Student: This site on Ala-tRNA(Pro) deacylase from Atopobiaceae mixes oily side chains with charged ones. How can a minibinder cover the former while leaving the latter with water or a polar partner?

The target sequence is: MTEDDLYQMLDERGVPYEVYHHKAIFTVAEGDAVGIPELGTHTKNLFLRDDKKRNYYLVTAHEDQRVDLKALAARIPSRRLSFASEKDLVSMLGLVAGSVTPWGVLNDEGRTVTMIYDRNLKGRRIDAHPLVNTATMFVQMDDLVTLQREHGTRVLFLDLGPDDAEEAGPRAGR

The 81-residue starting binder is: MKFIFEYTLDNGDKIRLEVVVVRDGDKSYVKKLELFINGEKVKVTDVEFYPNDDEDSLNFLLYVYFEYDGKKKYAMFTRYI

The predicted pose of the binder on its target:
């Protein structure tokens, strides 16, 4: 599926979205430097796998949310999680570094990647790359999830923070 | 191992990351990290480090959180081999 294929699908389904084109956002500070309007919740994405390379996960979180891989592994549940390779990102999702996006699971023909959202994103309008890192799309997450589930993707909403509330306590006087 | 990332943003700001990563057995960690914007060292407030831990080549994803111009920001850096 290409960027244009995604737009065509959304238009045919009557799914509202807004797209802004820009230079590739790659490995440096984004948004503010590119002039993308504040039209929704900014997210970050991690492509993960277990230590046996048997199970793969795409994780979408609020941009400020640290993803605690140990706690996440317990909550799925899964074996120990690690950063997945670029080879797996390309072959399984058709994505390159800097363009990791929940839309990529629609390229997962085997339906082997589990989609995981931070539960705090439920009901929000979020940003997501439309399969390229030269554009940013804003879309209602519930519409995205509906399309992912229709594709056959397993979708979970989980708490992505640490298990130990004592470690998450206010030590710095926020 | 020391890694240097340098980029120029659309607004002309130049970002440089200098990071030392140590691989000790089956785990990797950040030993030292400094971030610069337009040559000025900035206050790094947090780092998220997601390495591979079972391949010969060290690959990773870094989120570096910092304060700049009175605002809280972050930058993402990746190494793939």
């Amino acid at each position: 599926m290409t960027e244009d294929d995604l737009y065509q699908m959304l238009d045919e389904r009557g799914v509202p979205y807004e797209v802004y084109h820009h230079k590739a956002i790659f490995t440096v500070a984004e948004g503010d430097a590119v002039g993308i309007p504040e039209l929704g919740t900014h997210t970050k994405n991690l492509f993960l796998r277990d230590d046996k390379k048997r199970n793969y996960y795409l994780v979408t979180a609020h941009e400020d949310q640290r993803v605690d891989l140990k706690a996440l592994a317990a909550r799925i549940p899964s074996r120990r999680l690690s950063f997945a390779s670029e080879k797996d990102l390309v072959s399984m999702l058709g994505l390159v570094a800097g363009s990791v996006t929940p839309w990529g699971v629609l390229n997962d023909e085997g339906r082997t990647v589990t989609m995981i959202y931070d539960r705090n994103l439920k009901g929000r309008r979020i940003d997501a790359h439309p399969l390229v890192n030269t554009a940013t799309m804003f879309v209602q997450m519930d519409d995205l999830v509906t399309l992912q589930r229709e594709h056959g993707t397993r979708v979970l909403f989980l708490d992505l923070g640490p298990d130990d509330a004592e470690e998450a306590g206010p030590r710095a006087g926020r | 191992m020391k890694f240097i990332f340098e980029y120029t943003l659309d607004n002309g700001d130049k970002i440089r990351l200098e990071v030392v990563v140590v691989r000790d057995g089956d785990k990797s960690y950040v030993k030292k990290l400094e971030l610069f914007i337009n040559g000025e060292k900035v206050k790094v407030t947090d780092v998220e480090f997601y390495p591979n831990d079972d391949e010969d080549s060290l690959n990773f994803l870094l989120y570096v959180y910092f304060e700049y111009d009175g605002k809280k920001k972050y930058a993402m850096f990746t190494r793939y081999i």

Tutor: We can explore that mutation by mutation. All structures and binding outcomes here are computer predictions, not measurements.

Student: The first step changes binder N to S at position 52. What happens?

Tutor: This loop asparagine only grazes target R49, S82 and F83. The variant ranks higher and is kept. Serine rests against target F83, perhaps fitting more easily, although binder D53 loses its salt bridge to target R80.

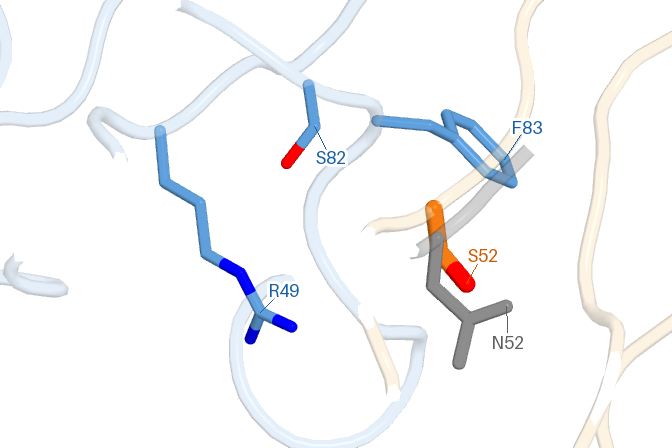
N to S at position 52 near target R49, S82 and F83, with the old side chain gray, the new orange and the target blue. These views use one predicted model apiece and draw its polar contacts as dashes; some don't hold up in repeat predictions, and the text doesn't count them.

Student: What about L to P at position 61 with Y to G at position 80?

Tutor: Both old residues touch target F83, and the tyrosine also reaches S85, E86 and A97. Predicted affinity falls sharply, and no reliable bound arrangement emerges. Proline may disrupt the strand, while glycine removes a broad contact surface; either could be responsible.

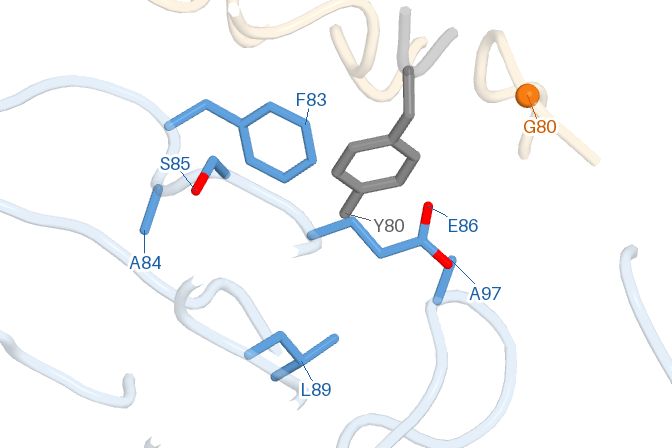
Y to G at position 80, overlaid on the earlier pose, near target F83, S85, E86 and A97.

Student: And L to H at position 61 with Y to F at position 74?

Tutor: The leucine touches target F83; the tyrosine meets target E63 and shares a backbone hydrogen bond with A29. This pair ranks lower. Those contacts all survive, so they don't explain the decline.

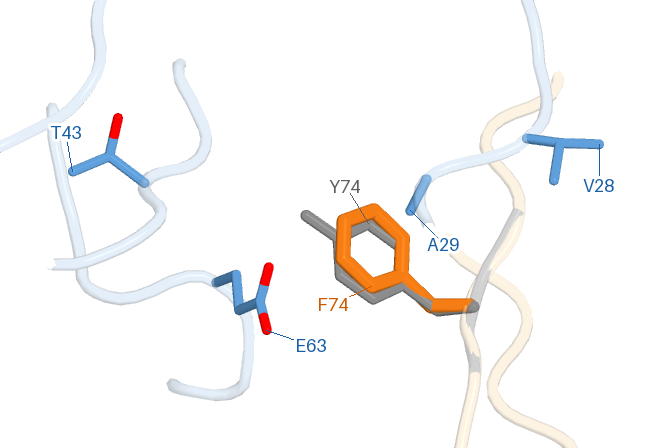
Y to F at position 74 near target V28, A29, T43 and E63.

Student: Suppose we change Y to F at position 63 and Y to V at position 74?

Tutor: Binder Y63 lies against target K44, and binder Y74 against target E63 and A29. The pair is predicted to be harmless, but brings no gain and isn't kept. The target's K44 and E63 remain in contact, while its A29 loses the backbone bond.

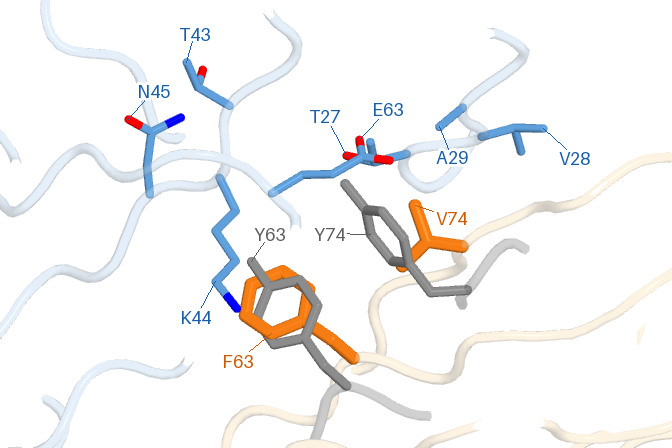
Y to F at position 63 and Y to V at position 74 near target A29, K44 and E63.

Student: How about I to V at position 37 with E to Q at position 48?

Tutor: The isoleucine has no lasting target contact; the glutamate forms a salt bridge with target K44 and touches R66. The ranking hardly moves, so neither mutation stays. Glutamine hydrogen-bonds to target K44 and the D64 backbone, possibly compensating for the lost charge pair.

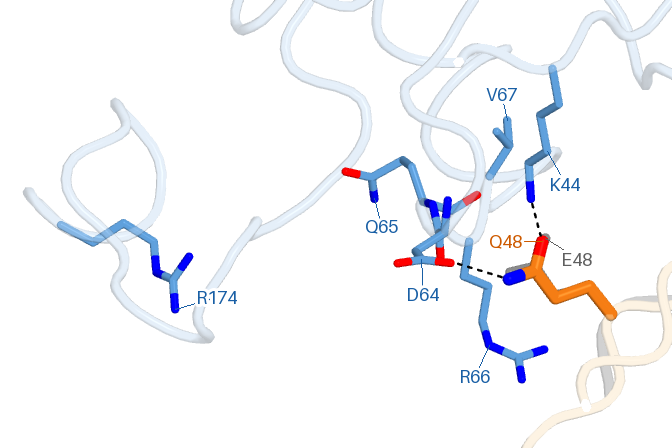
E to Q at position 48 near target K44, D64 and R66.

Student: What does Y to F at position 63 do alone?

Tutor: Again the tyrosine starts against target K44. The design ranks far lower, with no dependable pose. The contacts can't say why, but since this mutation is tolerated alongside valine at binder position 74, its effect seems to depend on context.

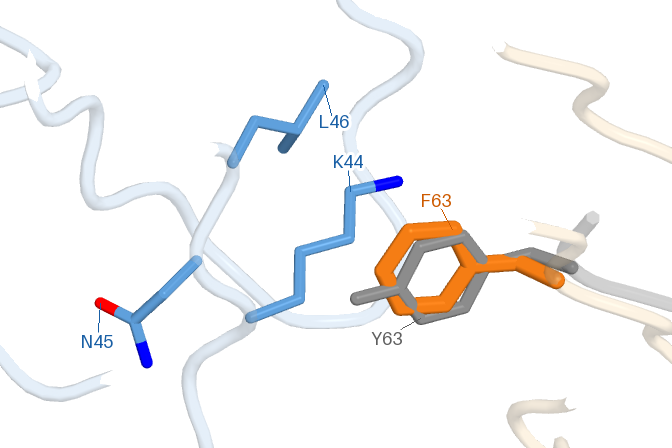
Y to F at position 63 near target K44, N45 and L46.

Student: What follows from Y to F at position 50 with L to N at position 61?

Tutor: The tyrosine sits on target L46, V67 and L69, hydrogen-bonding to the V67 backbone; the leucine touches target F83. Predicted affinity rises, making this the best design so far. Both replacements keep that packing. Binder E48 now bonds to the target V67 backbone, and binder D53 regains target R80. Phenylalanine may suit the oily patch once a neighbour satisfies that backbone, but neither mutation is tested alone.

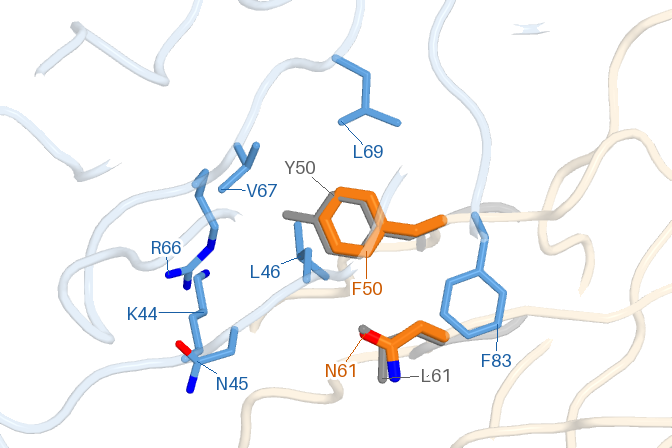
Y to F at position 50 and L to N at position 61 near target L46, V67, L69 and F83.

Student: Then D to L at position 10 with Y to F at position 63?

Tutor: The loop aspartate touches target K23, while the tyrosine now contacts target K44 and hydrogen-bonds to the N45 backbone. Together the mutations are predicted to be helpful, and both carry forward. Leucine spreads across target H22, K23, I25 and A33, and phenylalanine meets target K44 and L46. Burying more nonpolar surface plausibly explains the joint gain.

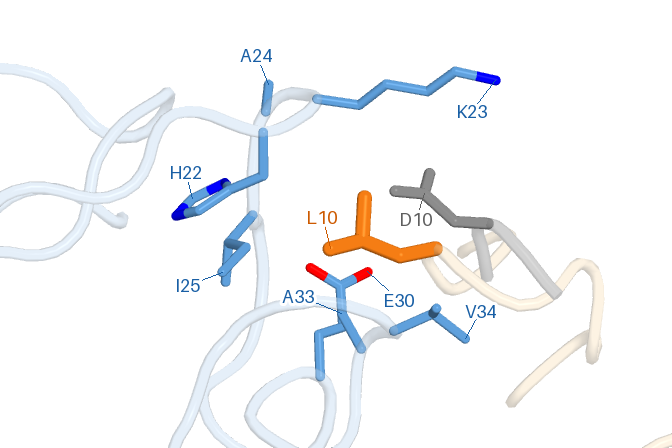
D to L at position 10 near target H22, K23, I25 and A33.

Student: What if we take L to Y at position 10 and D to Q at position 53?

Tutor: The leucine holds the patch just described; the aspartate pairs with target R49 and R80 and hydrogen-bonds to S82. Predicted affinity falls steeply. Tyrosine contacts only target K23 and V34, and neutral glutamine keeps backbone bonding but neither salt bridge. Both losses could contribute.

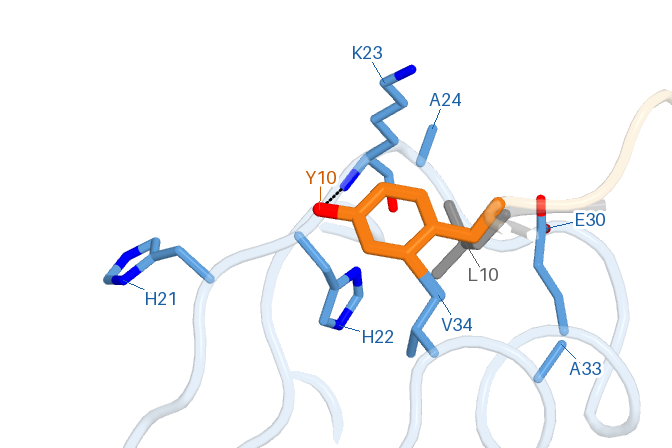
L to Y at position 10 near target H22, K23, A33 and V34.

Student: And F to Y at position 50 with F to L at position 66?

Tutor: Binder F50 covers target L46, V67 and L69, whereas binder F66 has no consistent target partner. The result ranks far lower. The restored hydroxyl bonds to the target V67 backbone, and binder E48 loses its bond there. That exchange may be costly, or the smaller leucine may unsettle the binder's fold.

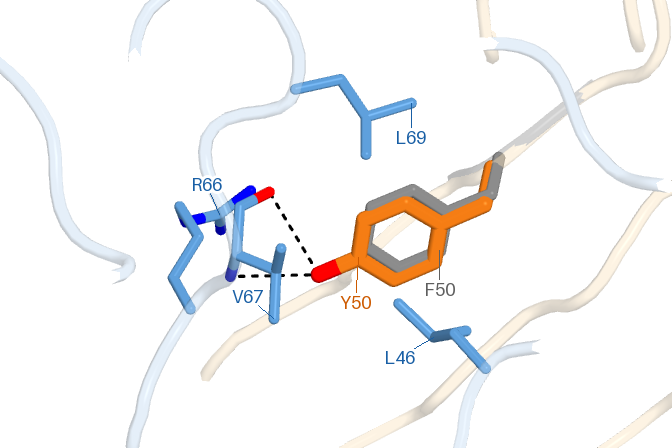
F to Y at position 50 near target L46, R66, V67 and L69.

Student: How do S to Y at position 52 and F to W at position 60 fare?

Tutor: In this design the serine just brushes target R49, S82 and F83, and the phenylalanine skims target F83. The pair is predicted to be very harmful. No convincing complex appears, so crowding by the larger rings is only a guess.

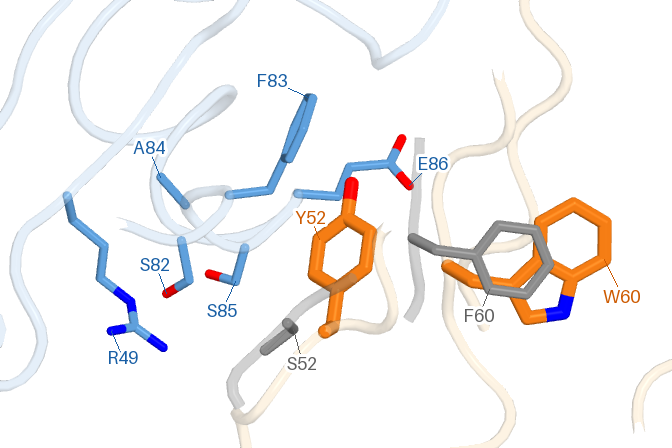
S to Y at position 52 and F to W at position 60 near target R49, S82 and F83.

Student: What of Y to F at position 74 with M to D at position 76?

Tutor: The tyrosine touches target V28 and K44 and bonds to the A29 and T43 backbones; the methionine makes a backbone hydrogen bond with target T27. This variant ranks higher and becomes the best design so far. Of those contacts only the T43 bond goes, while binder V47 gains a backbone bond with target R66. None of this clearly explains the improvement.

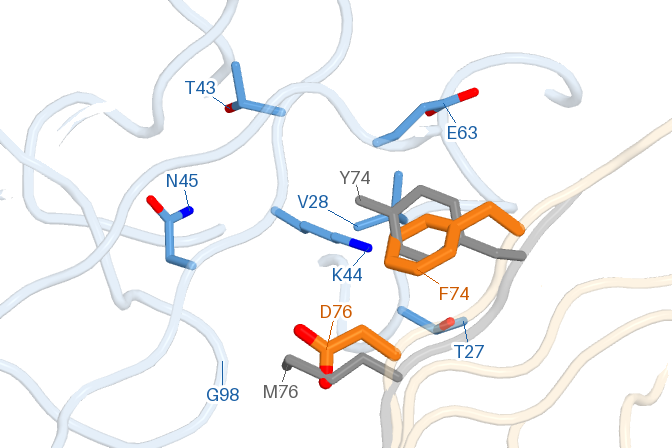
Y to F at position 74 and M to D at position 76 near target T27, V28, T43 and K44.

Student: Now K to R at position 72 with T to V at position 78?

Tutor: The lysine makes no persistent target contact, and the threonine leans on target F83. Predicted affinity rises, so both mutations stay. Arginine forms a salt bridge with target D64, while valine offers target F83 a methyl in place of a hydroxyl. Either could help, as could the added backbone pairing between binder D76 and target T27.

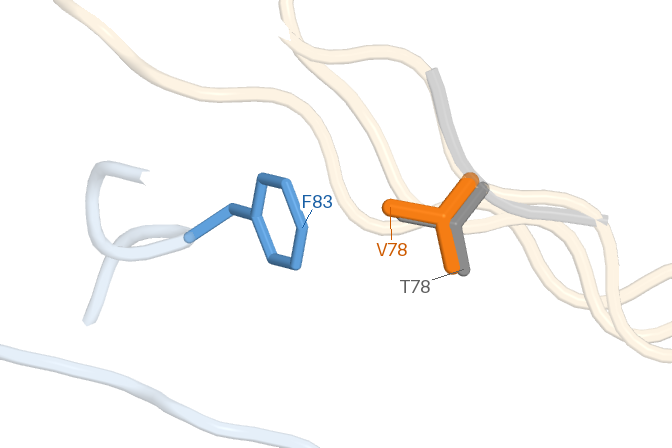
T to V at position 78 beside target F83.

Student: What about E to Q at position 48 with A to L at position 75?

Tutor: The glutamate pairs with target K44, touches R66 and bonds to the V67 backbone; the alanine scarcely reaches target T27 and V28. This step ranks far lower. Glutamine loses target K44, this time without a substitute hydrogen bond. Leucine presses on target T27, whose backbone pairing with binder D76 disappears, perhaps through crowding.

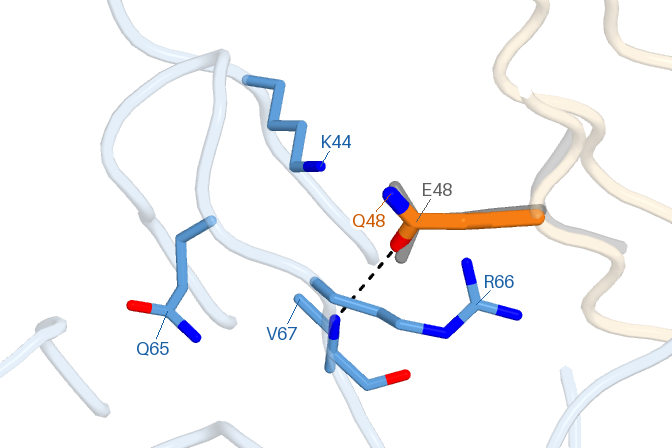
E to Q at position 48 near target K44, R66 and V67.

Student: And N to D at position 59 with A to L at position 75?

Tutor: The asparagine rests on target F83, and the alanine again skims target T27 and V28. Predicted affinity falls. Aspartate keeps target F83, leucine meets target T27, and binder F74 loses target E63. Two declines make the leucine suspect, though placing a charge beside an aromatic ring may also cost something.

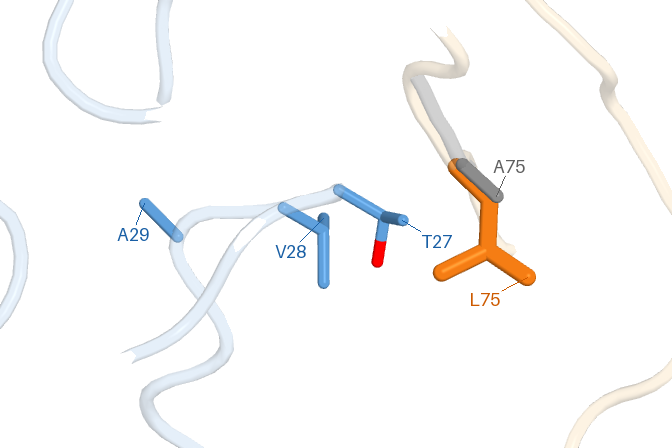
A to L at position 75 near target T27, V28 and A29.

Student: Which design is best overall?

Tutor: The one from step 13, which ranks far higher than the start and has a confidently predicted interface. It carries L10, F50, S52, N61, F63, R72, F74, D76 and V78.

Its sequence is: MKFIFEYTLLNGDKIRLEVVVVRDGDKSYVKKLELFINGEKVKVTDVEFFPSDDEDSLNFNLFVYFEYDGKRKFADFVRYI

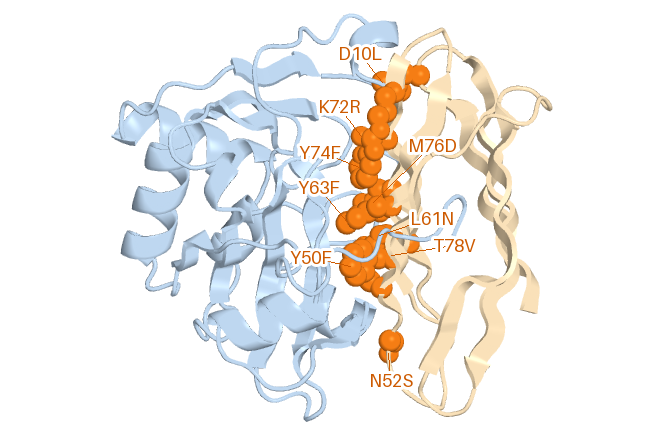
The final complex, with the target pale blue, the binder pale orange and side chains that differ from the start as orange spheres.

Student: So what does this target want?

Tutor: The predictions favor nonpolar packing on several patches: binder L10 around target I25, binder F50 on target L46, V67 and L69, and binder V78 and Y80 on target F83. They also favor complementary charges: binder D46 and E48 facing target R66 and K44, binder D53 and D54 around target R49, and binder R72 opposite target D64.

On the binder, they suggest keeping positions 52 and 75 small and avoiding proline at 61, glycine at 80 or loss of charge at 53, although those warnings come from paired mutations. Phenylalanine at 63 and glutamine at 48 need caution, because their predicted outcomes vary with the surrounding sequence.